A proline lodged between a cysteine and a valine marks a surface loop of this 4Fe-4S ferredoxin from Bacillota, the target of an antibody Fv. Every structure and outcome here comes from computation, with no measurement of binding behind it.

Target sequence, possibly one domain of the protein: MVGHSELKDRSEATTSTADQDQRFSVERWATARGSWTLFPELCKGCGLCIERCPVDVIKWSPELGAYGTNRVTVKAEGCITCKICAYYCPDAAISVTVR

Starting Fv, numbered sequentially along each chain: VH: QVQLKQSDAELVKPGASVKISCKASGYLFFDRQKHWVKQKPEQGLDWIGYIVPLLGYIKYNEKFKDKVTLTADKSSSTASMHLNSLTSEDSAVYFCKRKKTTQFYWGQGTTLTVSS VL: DILMTQSHKFMSTSVGDRVSITCKASQDIEGDIAWYQQKPGRSPKVLIYSASKRYTGVPDRFTGSGSGTDFTLTISNVQSEDLTDYFCQQYDYQTQTFGVGTKLELK

The predicted pose of the binder on its target:
Amino acid sequence: MVGHSELKDRSEATTSTADQDQRFSVERWATARGSWTLFPELCKGCGLCIERCPVDVIKWSPELGAYGTNRVTVKAEGCITCKICAYYCPDAAISVTVR
Amino acid sequence: QVQLKQSDAELVKPGASVKISCKASGYLFFDRQKHWVKQKPEQGLDWIGYIVPLLGYIKYNEKFKDKVTLTADKSSSTASMHLNSLTSEDSAVYFCKRKKTTQFYWGQGTTLTVSS
Amino acid sequence: DILMTQSHKFMSTSVGDRVSITCKASQDIEGDIAWYQQKPGRSPKVLIYSASKRYTGVPDRFTGSGSGTDFTLTISNVQSEDLTDYFCQQYDYQTQTFGVGTKLELK
């Protein structure tokens, strides 16, 4: 039996790629049933994911996005891994995985 | 115009069950949380729980999970709360409410009186 | 459970005064707090959401402030219709909890 701990802290969300491709960074949170992942360089701050989240766990981040616009973040503790936010994101900035 | 209309006041005997309904109009019913709140005089407001009709997802306040069952009927845009095994402690005004980002809509309230 | 504590159940004020009602959360809720006004026999009416944003139609004399755990609703130039009940509510996560309320009275 293998138990493991997923990312539980936003400060640990940078499972980064090579530094030479500075467009590709990842912020990943563990949820009860999987993970919620943001690609901050893709998020343009449209807010659709906030509007559509059925459990209201997606919020504006205090940090700005790569383009100086708003970006989103998640309260992963309450995420039910329904994938609705990923479905509606026009910029494919959100990925939701069920384990 | 968003509107939440609740069922009429109820006067019931101890031990009975009751259903309080909340009909929504003016928005898409199925993709929003429908919350329920209990208000007794002097004791303030107690959050009961919510249902997300689209997903059938329900979250209860542990305090109420053995007293209350939440349901939703998408075709009639109606959320319902079933209270069982009524006692005088269940006498209160019950509100349904919708919360989504910047929208805070409350039903008019349904008064439940459990008469011994 | 996140407890929302309003330290004063009653506060006395006069028309024209400035009054501040406080609410303390038992843990950090960032700014996910709403303030309500409720008159007897009526549904709660939201005044402030997101700690400091006035809801549509709410007069400028109502302001909200604070973040984290300590929040304040301030009523400047109190009017006679403002002498009623006020309470806070957290909505930071999937749950909601309410303060017990503060009744604003003439004195």

That proline is P54. At the outset, heavy Q33 hydrogen-bonds to its backbone and rests against target V55, while heavy R32 pairs with target E51. Heavy L55 and Y57 lie against target C82 and I80. Light D92 forms a salt bridge with target K75, and light Y93 and Q94 cover target K75, E77 and G78.

The first candidate combines V to D at heavy position 52 (CDR-H2), D to T at light 32 (CDR-L1) and Y to F at light 91 (CDR-L3), and ranks far worse. Heavy V52 only grazes target P54, and neither light residue has a steady partner. No reliable pose emerges, so contacts cannot explain the decline.

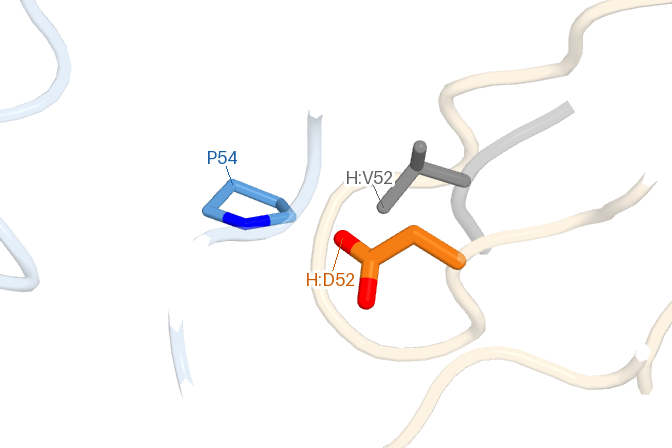
Heavy V to D at position 52 near target P54, with the old side chain gray, the new one orange and target residues blue. The close-ups each come from a single predicted structure, whose polar contacts are dashed; some don't hold up in repeat predictions, and the text doesn't count them.

D to V at heavy 31 (CDR-H1), T to D at heavy 101 (CDR-H3) and D to N at light 32 are together predicted to be harmful. Heavy 31 stays peripheral and light N32 gains a hydrogen bond to target K59, but heavy R32 loses its bridge to target E51. Heavy D101 sits near target D56, where repulsion is plausible.

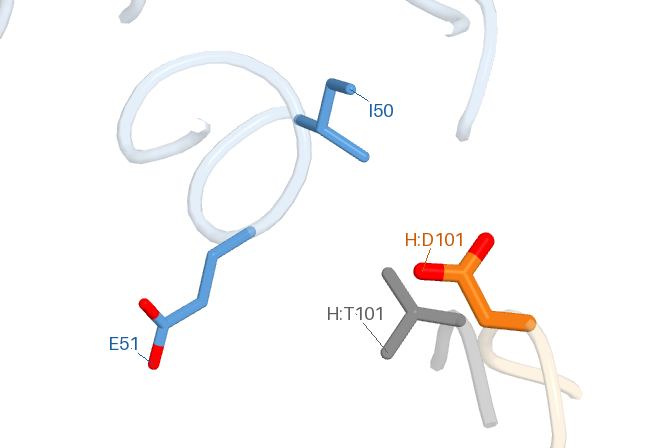
Heavy T to D at position 101, with target I50 and E51.

With D to Y at light 92 (CDR-L3) alone, the modelled interface improves greatly, giving a new running best. The salt bridge to target K75 gives way to packing and a main-chain hydrogen bond, the ring presumably suiting the lysine's long hydrocarbon stem. The pose shifts: heavy R32 loses its bridge, while heavy Q33, light Y91 and light Q94 gain hydrogen bonds to target P54, K75 and V55, respectively.

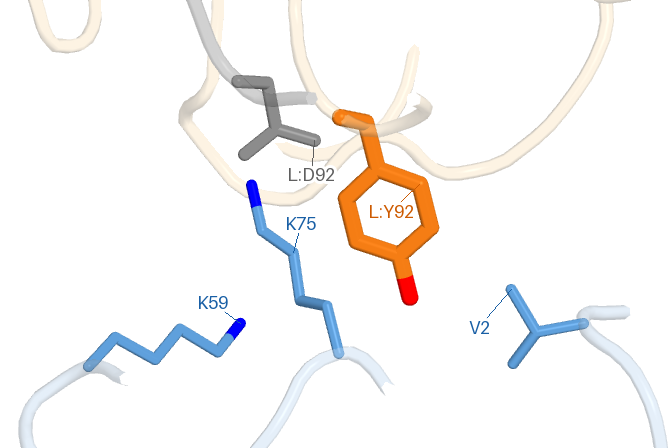
Light D to Y at position 92, with target V2, K59 and K75.

Y to G at heavy 50 (CDR-H2), Y to R at light 92 and Y to F at light 93 (CDR-L3) are jointly predicted to diminish binding. Light F93 still lies against target E77, but light R92 brings positive charge near target K59. Heavy G50 abandons target V55, and light Q94 loses its bond there.

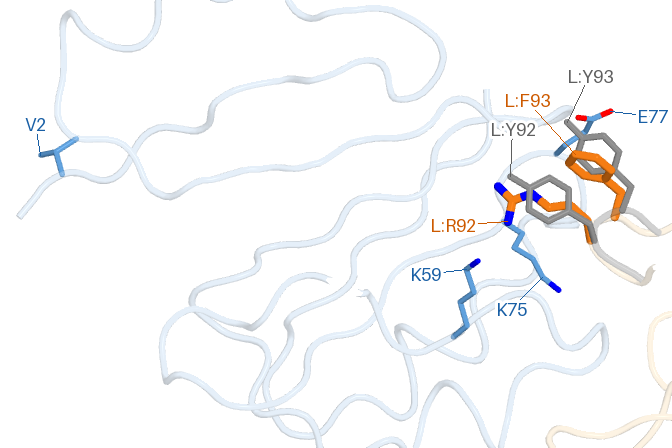
Light Y to R at position 92 and Y to F at 93, with target V2, K59, K75 and E77.

Y to I at heavy 50, by itself, ranks worse. Isoleucine scarcely reaches target V55, and light Q94 again loses its hydrogen bond. Hydrophobicity without the ring's reach appears insufficient.

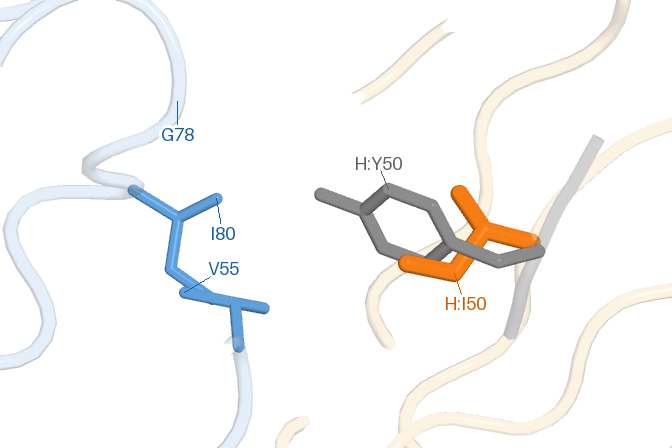
Heavy Y to I at position 50, with target V55, G78 and I80.

The next candidate carries D to T at heavy 31, R to E at heavy 32 (CDR-H1) and Y to F at light 92, and the modelled interface deteriorates. Light F92 preserves the tyrosine's contacts, and heavy 31 remains marginal. Heavy E32 cannot donate the arginine's hydrogen bonds to the backbone of target E51 and C53. Heavy K100 takes these over, but heavy Q33 and light Y91 lose bonds to target P54 and K75.

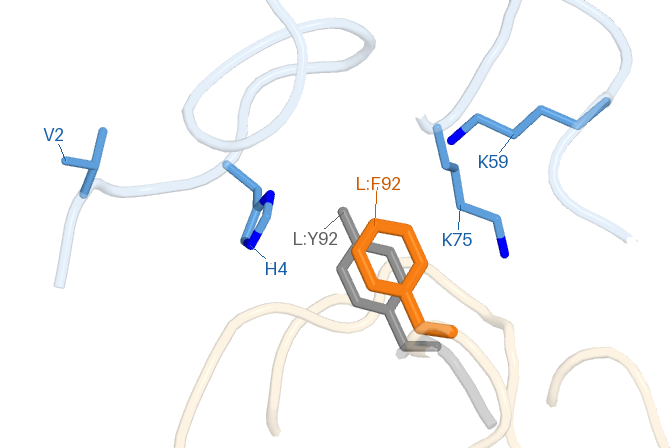
Light Y to F at position 92, with target V2, H4, K59 and K75.

Y to L at heavy 57 (CDR-H2), D to L at light 32 and Y to F at light 91 are predicted to be strongly deleterious. In the running best, heavy Y57 covers target I80, while light D32 and Y91 engage target K75. Losing the D32 salt bridge may matter, but the candidate has no dependable pose to inspect.

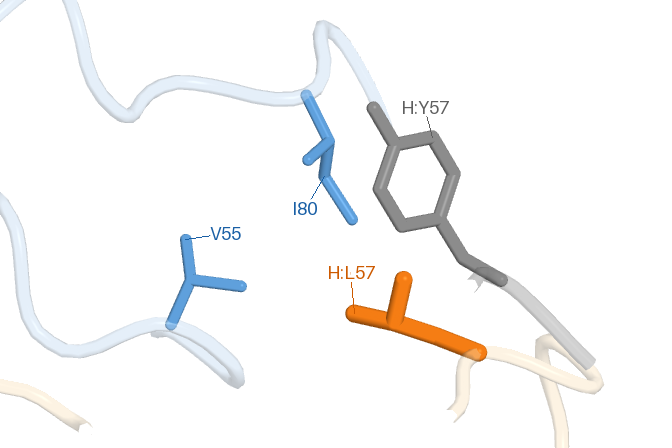
Heavy Y to L at position 57, with target V55 and I80.

K to H at heavy 100 and T to Q at heavy 101, both in CDR-H3, are predicted to be beneficial and enter the running best. The old residues merely brush the target. H100 lies against target E51 and bonds to its backbone, while Q101 reaches target I50 and hydrogen-bonds to D56. Both seem to fit this acidic edge, although heavy R32 now sits near the like-charged target R52.

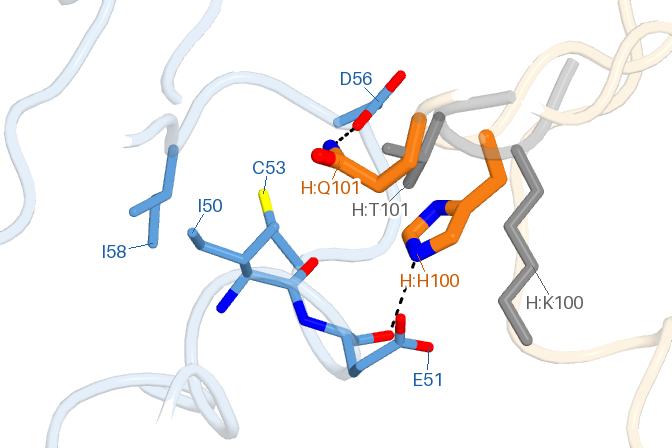
Heavy K to H at position 100 and T to Q at 101, with target I50, E51, C53, D56 and I58.

D to A at heavy 31, R to Y at heavy 32 and Q to T at light 94 (CDR-L3) rank better and are carried forward. Heavy A31 stays peripheral. Heavy Y32 keeps the bond to target E51's backbone, covers C53 and P54, and removes the charge beside R52. Light T94 exchanges target V55 for hydrogen bonds to E77, and heavy Q33 picks up V55's backbone. The credit cannot be divided.

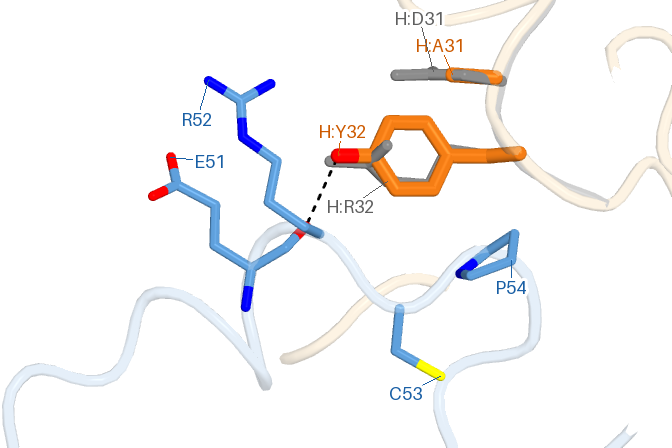
Heavy R to Y at position 32 and D to A at 31, with target E51, R52, C53 and P54.

A lone substitution, T to Y at light 94, is predicted to be harmful. The ring settles on target G78 and forfeits the hydrogen bonds to E77, suggesting that a compact hydroxyl-bearing residue fits better.

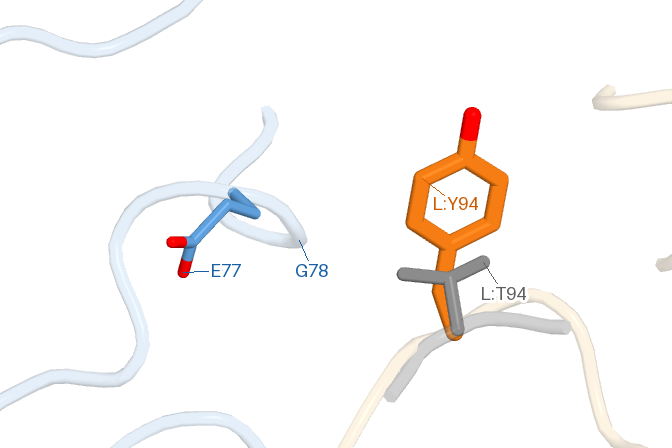
Light T to Y at position 94, with target E77 and G78.

Under Q to I at heavy 33 (CDR-H1), Y to K at heavy 57 and Y to V at light 92, the modelled interface deteriorates sharply. Heavy I33 loses the side-chain bond to target V55, and light V92 holds target K75 only through its main chain. Heavy K57 leaves target I80 and approaches the positive target R33. Heavy Y50 and light T94 also lose their hold on target V55 and E77, respectively.

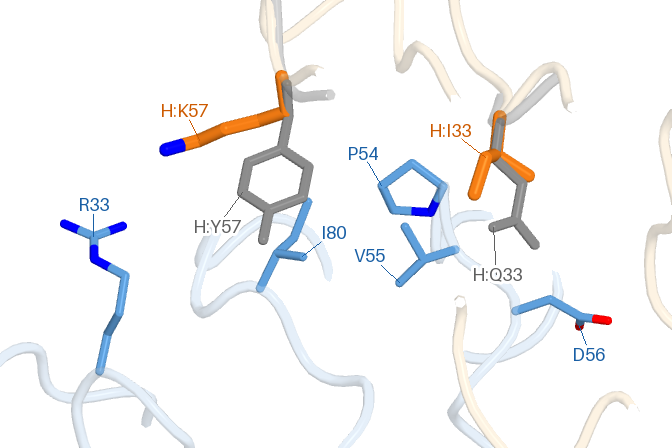
Heavy Q to I at position 33 and Y to K at 57, with target R33, P54, V55, D56 and I80.

V to P at heavy 52 is predicted to diminish binding greatly. The valine only skims target P54 and V55, and the proline only skims I80, but proline's constrained backbone may reshape CDR-H2. New contacts with target P54, R33 and E77 appear, while heavy Y32 loses its grip on target E51, C53 and P54.

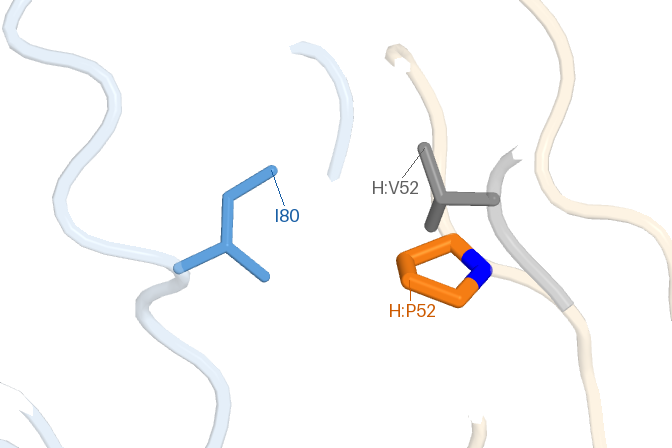
Heavy V to P at position 52 near target I80, with the old binder laid onto the new pose.

Y to R at heavy 27 (CDR-H1), Y to L at heavy 57 and Y to D at light 93 rank far worse. Heavy 27 stays out of contact, and heavy L57 still meets target I80. The likelier culprit is light D93, which replaces a ring lying against target R10 and E77 with negative charge beside E77. Light Y92 also slips off target K75.

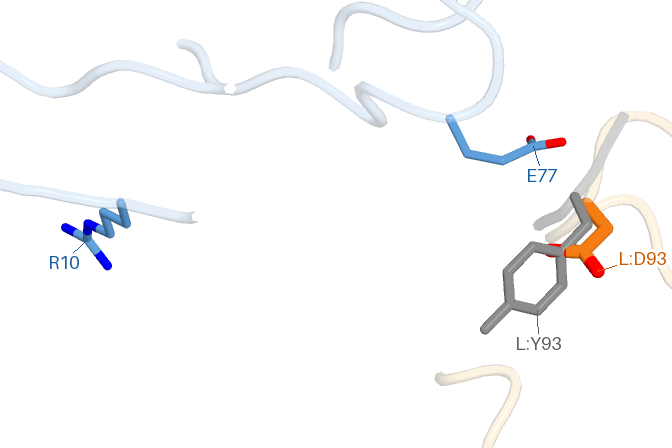
Light Y to D at position 93, with target R10 and E77.

K to L at heavy 34 (CDR-H1), with I to V at light 29 and G to D at light 31 (both CDR-L1), is predicted to be helpful and becomes the running best. None of the old residues has a steady partner. Of the new ones only light D31 does, bridging to target K59, though indirect effects are possible: heavy V52 now rests on target P54.

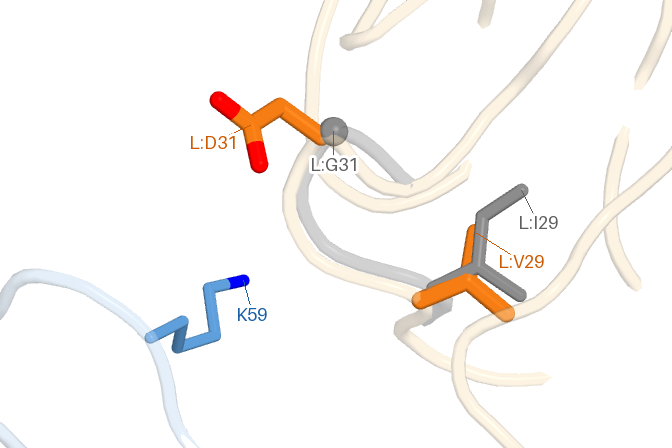
Light G to D at position 31 and I to V at 29, with target K59.

Y to H at heavy 50, V to A at heavy 52 and D to R at light 32 are predicted to be highly deleterious. The heavy substitutions shrink residues covering target V55 and P54, and the light one reverses a charge paired with target K59 and K75. Any could contribute, as the pose is too uncertain to tell.

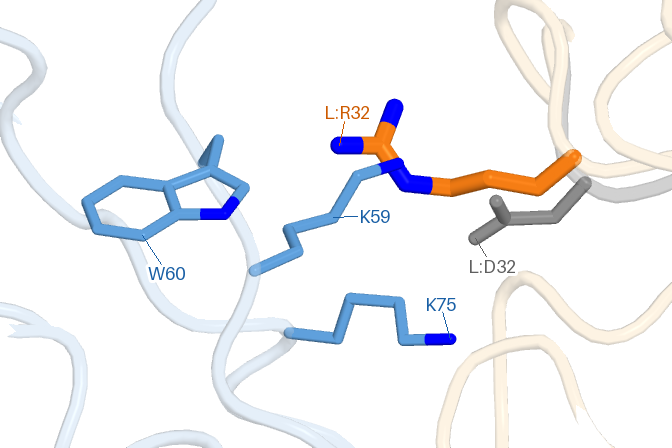
Light D to R at position 32, with target K59, W60 and K75, the variant laid onto the earlier design's pose.

Q to A at heavy 33, Q to G at heavy 101 and Y to R at light 92 are predicted to be roughly neutral, leaving the running best unchanged. The smaller heavy residues give up target V55 and I50 but retain main-chain bonds to P54 and D56. Light R92 sits near target K59 yet finds a salt bridge with E6, perhaps offsetting losses that include light D32's bridge to target K75.

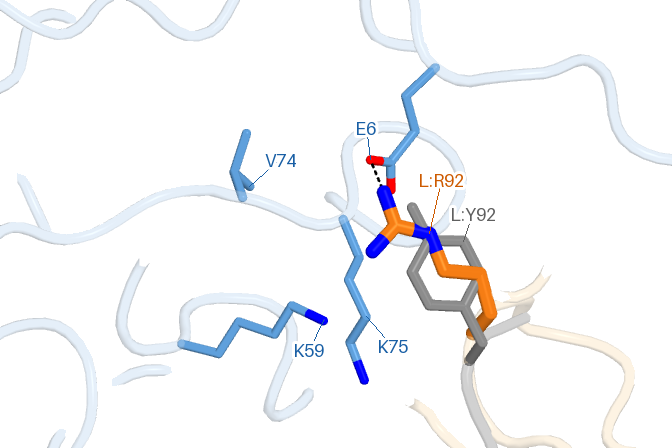
Light Y to R at position 92, with target E6, K59, V74 and K75.

Y to F at heavy 50, D to H at light 32 and T to I at light 94 rank worse. Heavy F50 still covers target V55. Light H32 touches target K75 but surrenders the salt bridges to it and K59, and light I94 meets target G78 while keeping only the main-chain bond to E77. Lost polar pairing is a plausible cause.

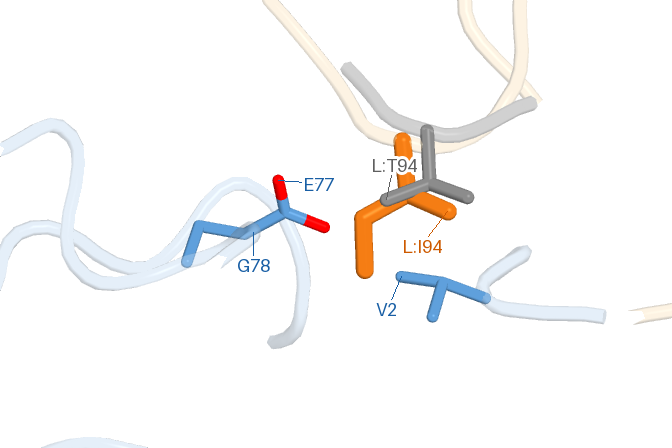
Light T to I at position 94, with target V2, E77 and G78, the old binder laid onto the new pose.

The best design overall is the candidate that introduced heavy L34, light V29 and light D31. It ranks far better than the start and has a confidently predicted interface.

Its sequence: VH: QVQLKQSDAELVKPGASVKISCKASGYLFFAYQLHWVKQKPEQGLDWIGYIVPLLGYIKYNEKFKDKVTLTADKSSSTASMHLNSLTSEDSAVYFCKRKHQTQFYWGQGTTLTVSS VL: DILMTQSHKFMSTSVGDRVSITCKASQDVEDDIAWYQQKPGRSPKVLIYSASKRYTGVPDRFTGSGSGTDFTLTISNVQSEDLTDYFCQQYYYTTQTFGVGTKLELK

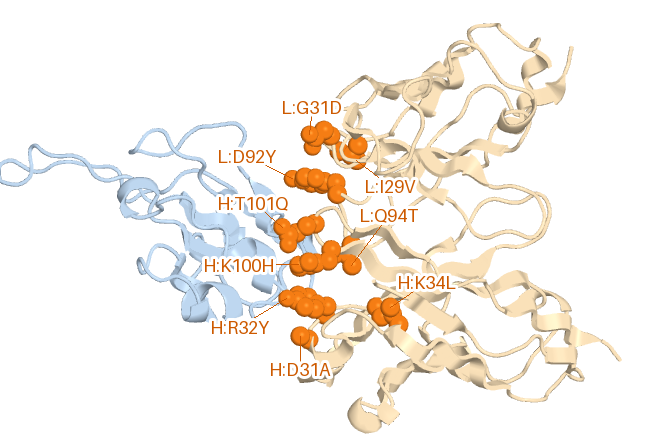
The final complex, with the target pale blue, the binder pale orange and side chains that differ from the start as orange spheres.

Around target P54 and V55, the predictions favor rings at heavy 32 and 50 and valine at heavy 52, with heavy L55 and Y57 covering target I84 and I80. They favor hydrogen bonding to the target's E51 to D56 stretch from heavy Y32, Q33, H100 and Q101, alongside a salt bridge from heavy K99 to target D56. The side chains of heavy Q33 and Q101 appear dispensable in at least one combination.

From the light chain, the predictions favor acids at 30, 31 and 32 facing target K59, with D32 also reaching K75, tyrosine at 92 against K75, and a ring at 93 and threonine at 94 beside E77. Single substitutions argue against isoleucine at heavy 50, proline at heavy 52 and tyrosine at light 94. Less certainly, the combinations argue against removing light D32, placing acids beside target D56 or E77, and putting lysine at heavy 57 near target R33.